# Rubrerythrin diiron-binding domain-containing protein: a minibinder, round by round

Our target was a rubrerythrin diiron-binding domain-containing protein from Thermotogales; the sequence shown may be one domain of it.

Target: MTGRELFNIAIKVESAGYAYYSKLSEKSTGQLKEFFKELAEQEREHAKRFEELMKKYQEDQSLATWQNEEVSGYAETYAKAFIFPEIENETVPETIFGALKKAIEVEKDSIIYYNEIKQIVPDPKPIEEIINEEKEHLRKLSEKLQSEDLSTYSEGSMI

Starting binder: SMTISQELKEMFDETLRNRAKLRRLGREGADPELVRAAVRKLRKSAGELLELIIFMEEVERRQQ

The predicted pose of the binder on its target:
Amino acid sequence: MTGRELFNIAIKVESAGYAYYSKLSEKSTGQLKEFFKELAEQEREHAKRFEELMKKYQEDQSLATWQNEEVSGYAETYAKAFIFPEIENETVPETIFGALKKAIEVEKDSIIYYNEIKQIVPDPKPIEEIINEEKEHLRKLSEKLQSEDLSTYSEGSMI
Amino acid sequence: SMTISQELKEMFDETLRNRAKLRRLGREGADPELVRAAVRKLRKSAGELLELIIFMEEVERRQQ
């Protein structure tokens, strides 16, 4: 798998995240709707940032010469085992609890994957910035999930 | 009774071991099922480590 293909996967991951959070926002009301809308827009921005990085490195030929068979083979296998199935699964869980749990797993998977892309690029800083933003998503999702557990499923239901 | 710092260290070491195993299997062209099992193990340990790191960062943020 080439470096370009690894970036294409990242772009697909972020685009799927945008679609997922947009669907959650459409099915939500009030503060929960705004919460998912903000996450959706950040995922769209991340997709654009990955597109620009891919373009930069293609023009610079950095990705064409920066192949690590060990890293690329492992990243491809990770994407096939976990990332591609989640991208192809367009279903939205029936409960807000299920929707948040799925979102948390996707955020973890993307962070793990982006940490591997970071290792094959000349300048890891732009990818580190995206990773930190995804970690903030994970924190916010986890807090929301804990609040839903403590306060029961009483409001903004997608059920 | 394990401390948070000791738990972080153990989870980090486990994740490093899981990553190293997956890299070896990739270099060797191992059977796809062995590779998938190694990926699942890495995913689990890395996910748990990530959750602990985020918890610790939130604690530090609140102490500022």

Every structure and every binding outcome in this talk was inferred by computation, not observed in an experiment.

## Round 1: leucine 50 to methionine, isoleucine 54 to tyrosine

Both swaps sat on the binder's second helix. In the starting design, Leu50 packed against the target's Lys108, Ile111 and Leu138, and Ile54 lay one turn further along, against target Lys135, Leu138 and Arg139.

Together, the two swaps were predicted to render the binder less sticky toward the target, so the working design stayed as it was. The model could not place either new side chain reliably. The likely reason is a poorer fit of the reshaped nonpolar patch, though the pair doesn't tell us which swap mattered.

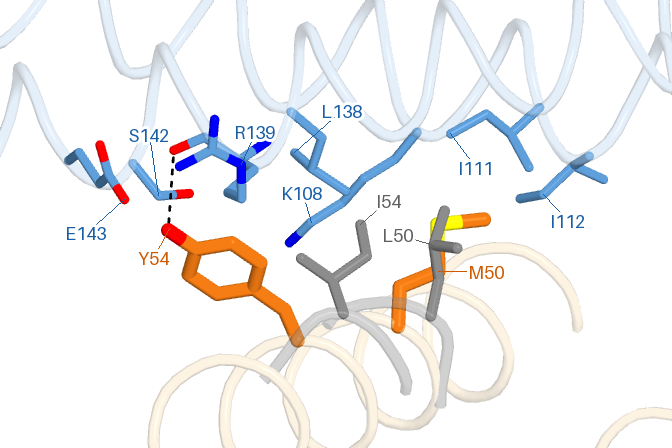
Close-up of leucine 50 to methionine and isoleucine 54 to tyrosine, with the old side chains in gray, the new ones in orange and target residues Lys108, Ile111, Ile112, Leu138, Arg139, Ser142 and Glu143 in blue. In every panel, a dashed line is a polar contact in that particular model; some don't hold up in repeat predictions, and the text doesn't count them.

## Round 2: arginine 23 to asparagine, isoleucine 54 to glutamate, arginine 61 to tyrosine

Arg23, on the first helix, packed on target Glu70, formed a salt bridge with it and hydrogen-bonded to target Gln119. Ile54 held its nonpolar contacts from before. Arg61, late in helix 2, sat near target Arg139, a like charge.

Predicted classification of the triple mutant: strongly affinity-reducing. The working design was kept. None of the new side chains had a dependable position. Asparagine is uncharged, so the salt bridge to Glu70 could not survive, which probably hurt, but the three effects can't be separated.

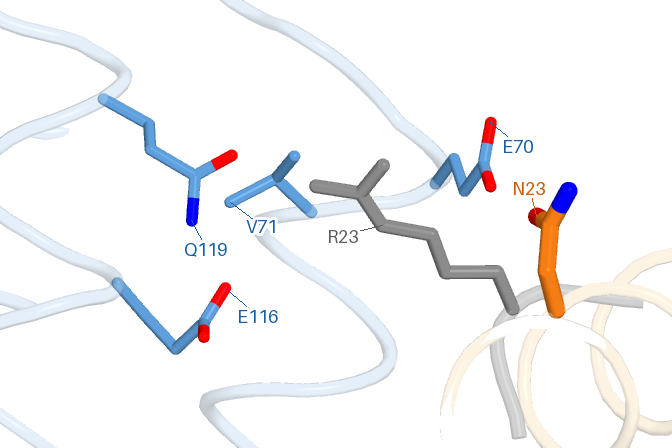
Close-up of arginine 23 to asparagine, laid onto the earlier design's pose, with target residues Glu70, Val71, Glu116 and Gln119.

## Round 3: arginine 19 to isoleucine, arginine 62 to tyrosine

Arg19, on helix 1, made a salt bridge with target Glu116 and a hydrogen bond to target Gln119. Arg62, near the end of helix 2, only grazed target Glu143.

Relative to the working design, this pair was predicted to weaken the association with the target, and neither swap was carried forward. Neither replacement was confidently positioned. Isoleucine has no charge to offer Glu116, and that loss is the likelier culprit, given how little Arg62 had been touching.

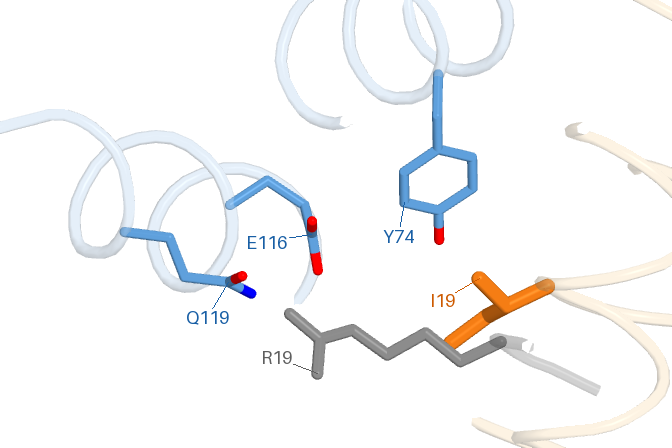
Close-up of arginine 19 to isoleucine, with target residues Tyr74, Glu116 and Gln119.

## Round 4: arginine 43 to isoleucine

This was a single swap in the middle of helix 2. Arg43 packed on target Tyr78, Phe82 and Asp109, and made salt bridges with target Glu105 and Asp109.

Arginine 43 to isoleucine in the binder was expected to lower affinity for the target by a large margin. The arginine stayed. The model gave no pose we could trust for the isoleucine, but an uncharged side chain facing two acids gives up both salt bridges, which probably accounts for much of the drop.

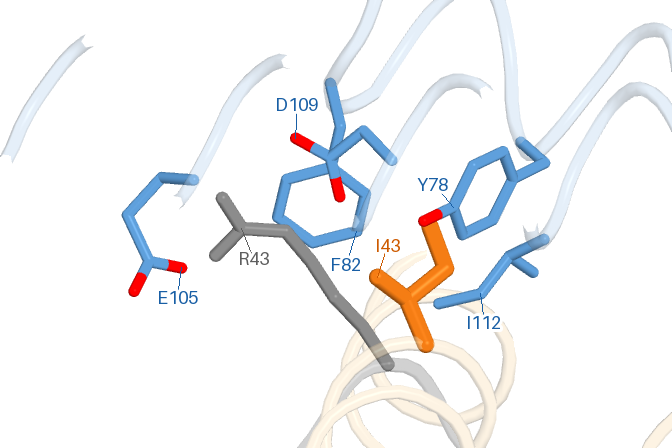
Close-up of arginine 43 to isoleucine, laid onto the earlier design's pose, with target residues Tyr78, Phe82, Glu105, Asp109 and Ile112.

## Round 5: isoleucine 54 to aspartate

Here position 54 changed alone. Ile54 was still packed on target Lys135, Leu138 and Arg139.

We looked at isoleucine 54 to aspartate, and the predicted call was that it sharply reduces binding. The isoleucine was retained. The aspartate's placement was too uncertain to read. With two basic target residues nearby, an acid might have looked attractive; presumably its charge was a poor substitute for nonpolar contact beside Leu138.

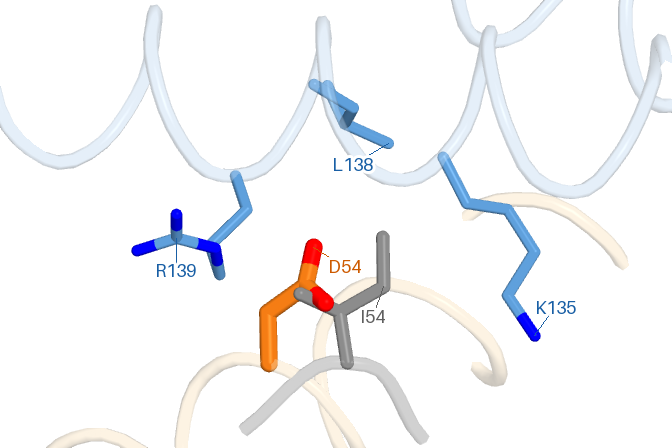
Close-up of isoleucine 54 to aspartate, laid onto the earlier design's pose, with target residues Lys135, Leu138 and Arg139.

## Round 6: leucine 42 to methionine

Leu42, on helix 2, packed on the target's Tyr74.

By prediction, leucine 42 to methionine rendered the binder about as sticky toward the target as before, and the working design kept its leucine. Met42 made only slight contact with Tyr74, while Arg61 of the binder picked up a salt bridge with target Glu136. One nonpolar side chain had replaced another of similar size, which fits a small effect.

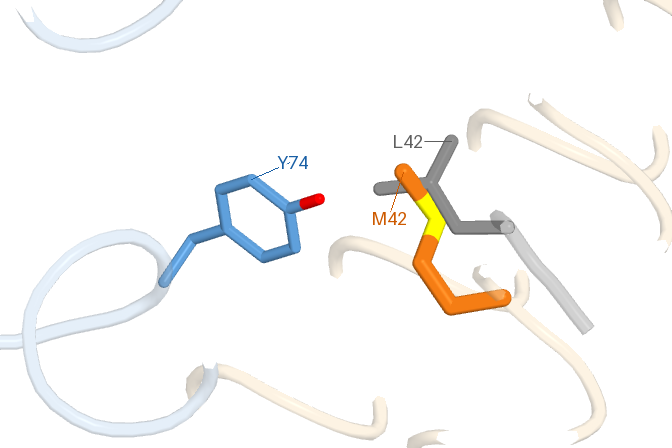
Close-up of leucine 42 to methionine, with target residue Tyr74.

## Round 7: arginine 23 to leucine, glycine 26 to histidine

Both positions were on helix 1. Arg23 still had its salt bridge to target Glu70 and its hydrogen bond to Gln119. Gly26 had no steady contact with the target.

Predicted classification of the double mutant: affinity-enhancing. Both swaps went into the working design. Leu23 packed on target Glu70 and Tyr74, and His26 packed on target Gly73, while Arg19 lost its hydrogen bond to Gln119. The new histidine contact may have helped make up for the lost salt bridge, but the swaps were never tested apart.

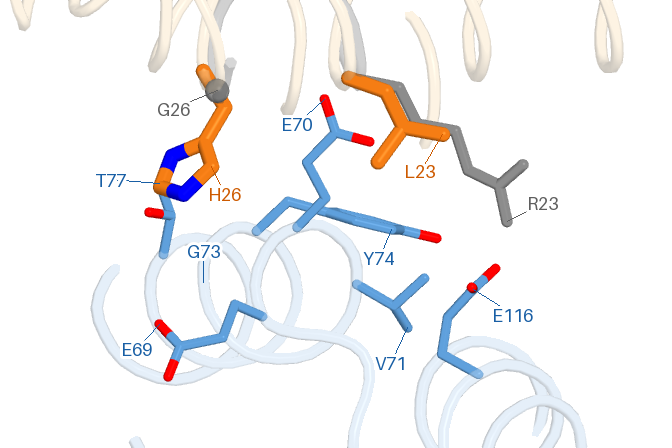
Close-up of arginine 23 to leucine and glycine 26 to histidine, with target residues Glu69, Glu70, Val71, Gly73, Tyr74, Thr77 and Glu116.

## Round 8: arginine 19 to serine

In the updated design, Arg19 hydrogen-bonded to target Tyr74 and kept its salt bridge with target Glu116.

Relative to the working design, arginine 19 to serine was predicted to weaken the association with the target severely. Arginine remained at 19. The serine had no confident placement, but it is short and uncharged, so losing the pairing with Glu116 is the probable reason.

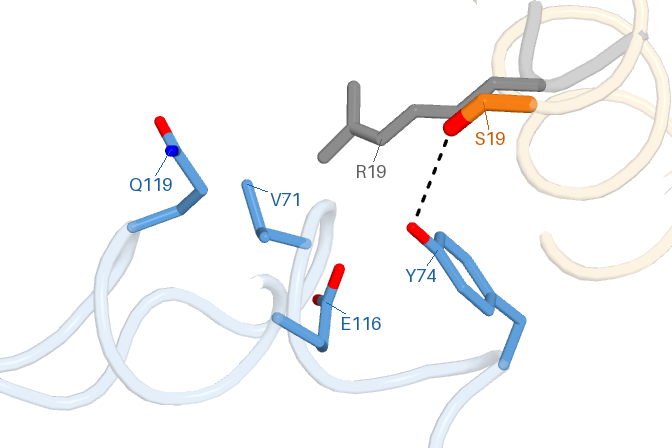
Close-up of arginine 19 to serine, with target residues Val71, Tyr74, Glu116 and Gln119.

## Round 9: valine 39 to alanine

Val39, on helix 2, packed on target Tyr78 and Phe82.

Valine 39 to alanine in the binder was expected to leave affinity for the target roughly intact, and valine was kept for the time being. Ala39 still touched Phe82 but no longer Tyr78, and the binder's Glu58 now sat near target Glu143, a like charge. Apparently the smaller side chain kept enough of the nonpolar contact.

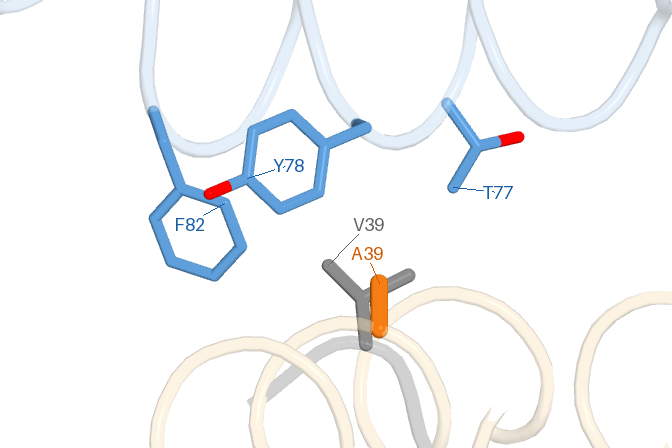
Close-up of valine 39 to alanine, with target residues Thr77, Tyr78 and Phe82.

## Round 10: alanine 46 to isoleucine, glutamate 51 to arginine

Both swaps were on helix 2. Ala46 packed on target Ile112, and Glu51 packed on target Lys108 and formed a salt bridge with it.

We looked at this pair, and the predicted call was a large reduction in binding. Neither swap was adopted. Both new side chains lacked a reliable pose. Arg51 would bring positive charge toward a lysine, a plausible cause, though the bulkier residue at 46 may have contributed.

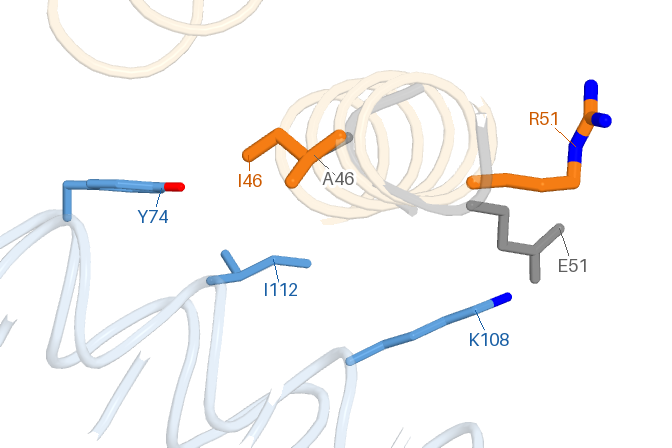
Close-up of alanine 46 to isoleucine and glutamate 51 to arginine, with target residues Tyr74, Lys108 and Ile112.

## Round 11: leucine 50 to phenylalanine

Leu50 now packed on target Lys108, Ile111, Lys135 and Leu138.

The prediction was that leucine 50 to phenylalanine rendered the binder less sticky toward the target, so leucine stayed. Phe50 reached Lys108, Ile111 and Ile112, but gave up Lys135 and Leu138. Nearby, Ile54 lost its contact with Lys135 and Glu57 its salt bridge to the same lysine. The larger ring seems to have disturbed its surroundings more than it added.

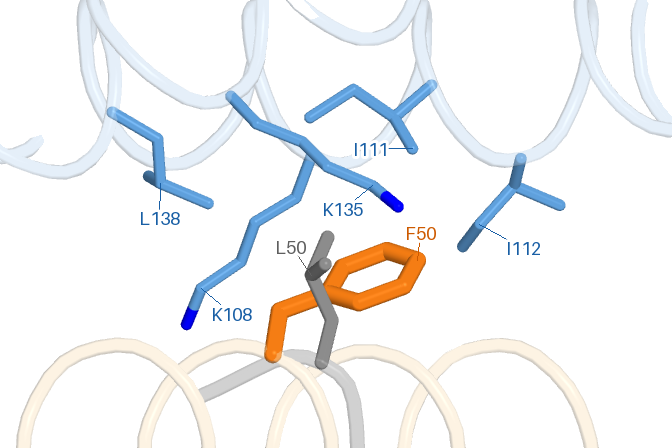
Close-up of leucine 50 to phenylalanine, with target residues Lys108, Ile111, Ile112, Lys135 and Leu138.

## Round 12: leucine 23 to phenylalanine

Leu23, introduced in round 7, packed on target Glu70 and Tyr74.

Predicted classification of the mutant: affinity-neutral, or close to it. The working design kept leucine. Phe23 held both contacts and added target Val71. One nonpolar side chain stood in for another, and the extra contact brought no clear predicted gain.

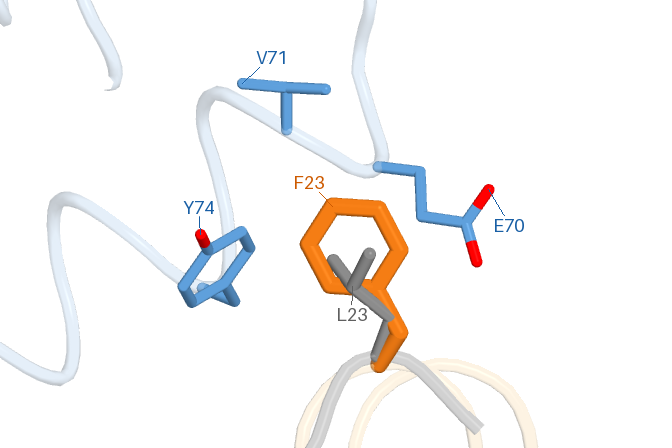
Close-up of leucine 23 to phenylalanine, with target residues Glu70, Val71 and Tyr74.

## Round 13: leucine 23 to phenylalanine, glutamate 57 to glutamine

The same phenylalanine came back with a partner on helix 2. Glu57 had been in a salt bridge with target Lys135.

Relative to the working design, the pair was predicted not to alter the association with the target noticeably, and neither swap was carried forward. Phe23 again touched Glu70, Val71 and Tyr74. Gln57, having no charge, made no steady contact, and Ile54 lost touch with Lys135, but Arg19 regained its hydrogen bond to Gln119. The salt bridge at 57 was perhaps worth little.

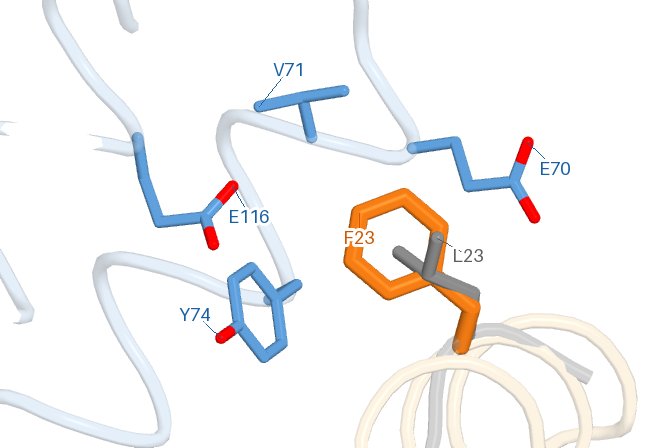
Close-up of leucine 23 to phenylalanine, with target residues Glu70, Val71, Tyr74 and Glu116.

## Round 14: arginine 19 to leucine, glutamate 51 to valine

Arg19 was bonded to target Tyr74 and Glu116, and Glu51 was paired with target Lys108.

The two swaps in the binder were expected to lower affinity for the target drastically. Both original residues stayed. Neither newcomer could be placed with confidence. Two charged side chains gave way to nonpolar ones, removing a salt bridge at each site, which is the simplest explanation for the pair.

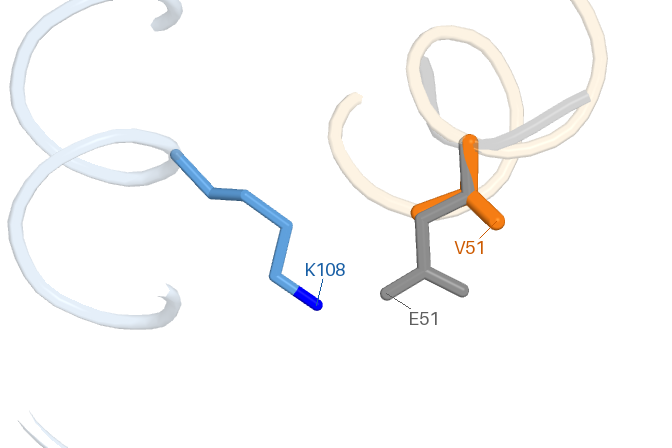
Close-up of glutamate 51 to valine, laid onto the earlier design's pose, with target residue Lys108.

## Round 15: leucine 42 to phenylalanine

By this point Leu42 made only marginal contact with target Tyr74.

We looked at leucine 42 to phenylalanine, and the predicted call was that it enhances binding. Phenylalanine joined the working design. Phe42 packed on target Tyr74, Tyr78 and Ile112, and Arg19 recovered its hydrogen bond to Gln119. A larger aromatic side chain probably filled space that leucine had left underused.

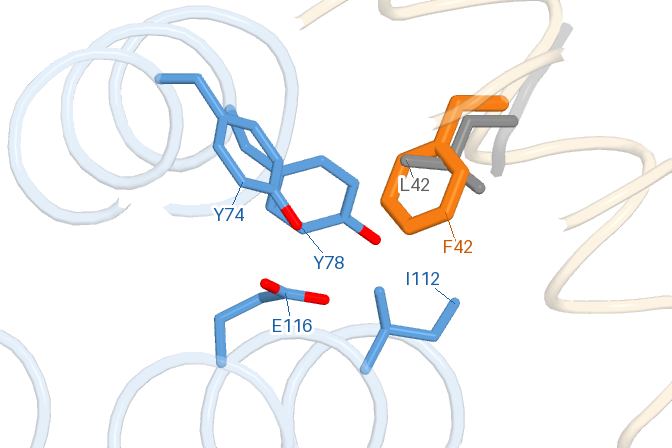
Close-up of leucine 42 to phenylalanine, with target residues Tyr74, Tyr78, Ile112 and Glu116.

## Round 16: isoleucine 53 to glutamate

Ile53, on helix 2, lightly brushed target Lys135.

Isoleucine 53 to glutamate was predicted to render the binder stickier toward the target, and it was carried forward. Glu53's own contact with Lys135 remained slight. Elsewhere, Arg43 gained a salt bridge with target Glu86 while Glu57 lost its own with Lys135. An acid near a lysine is favorable in charge, but these contacts don't fully explain the gain.

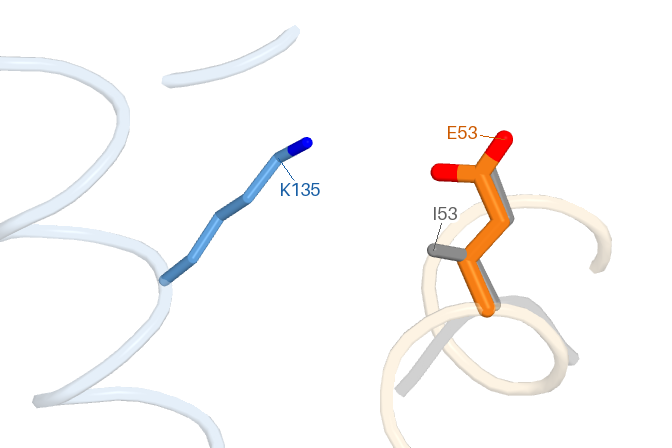
Close-up of isoleucine 53 to glutamate, with target residue Lys135.

## Round 17: leucine 23 to arginine, valine 39 to alanine, isoleucine 54 to alanine

Leu23 packed on target Tyr74, Val39 on target Tyr78 and Phe82, and Ile54 on target Lys135, Leu138 and Arg139.

Predicted classification of the triple mutant: affinity-enhancing. All three swaps were adopted, which returned position 23 to its starting residue. Arg23 packed on Tyr74 and restored the salt bridge with Glu70; Ala39 kept Phe82; Ala54 kept Leu138 and Arg139. Arg43 lost its salt bridge with Glu105. The regained charge pair at 23 may have helped, but no swap can be credited alone.

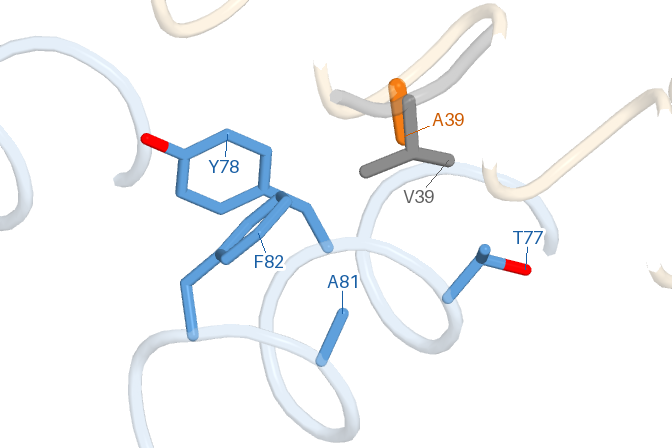
Close-up of valine 39 to alanine, with target residues Thr77, Tyr78, Ala81 and Phe82.

## Where the design ended up

The working design after round 17 was the best of the run, predicted to bind far better than the start. It differed by histidine 26, alanine 39, phenylalanine 42, glutamate 53 and alanine 54.

Final binder: SMTISQELKEMFDETLRNRAKLRRLHREGADPELVRAAARKFRKSAGELLELEAFMEEVERRQQ

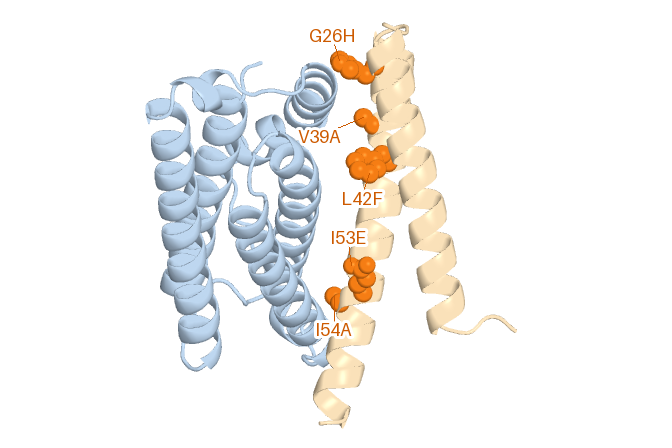
The whole final complex, with the target in pale blue, the binder in pale orange and the side chains that differ from the start as orange spheres.

## What this target wants from a binder

The predictions favor a binder that pairs charges around a nonpolar center. Arginine at 43 faces target acids, and its loss alone was costly. Arginine at 19 does a similar job beside Glu116: serine alone was far worse, and isoleucine and leucine fared badly in company. Glutamate at 51 suits Lys108, though both replacements were tested alongside other swaps. Glutamate at 53 helped on its own.

In the center, position 42 favors phenylalanine, while leucine and methionine were about equal. Position 50 favors leucine over phenylalanine; methionine was tried only in a losing pair. Position 39 tolerates valine or alanine. At 54, avoid acids: aspartate failed alone and glutamate failed in a trio, whereas alanine belonged to a successful one.

Position 23 is less settled. Arginine, leucine and phenylalanine all appeared in workable designs, and asparagine only in a poor trio. Histidine at 26 looks useful, but it arrived with another swap. The broad advice is to keep the charge pairs, fill the space near Tyr74, Tyr78 and Ile112 with an aromatic, and not assume that a basic neighbor makes an acid welcome.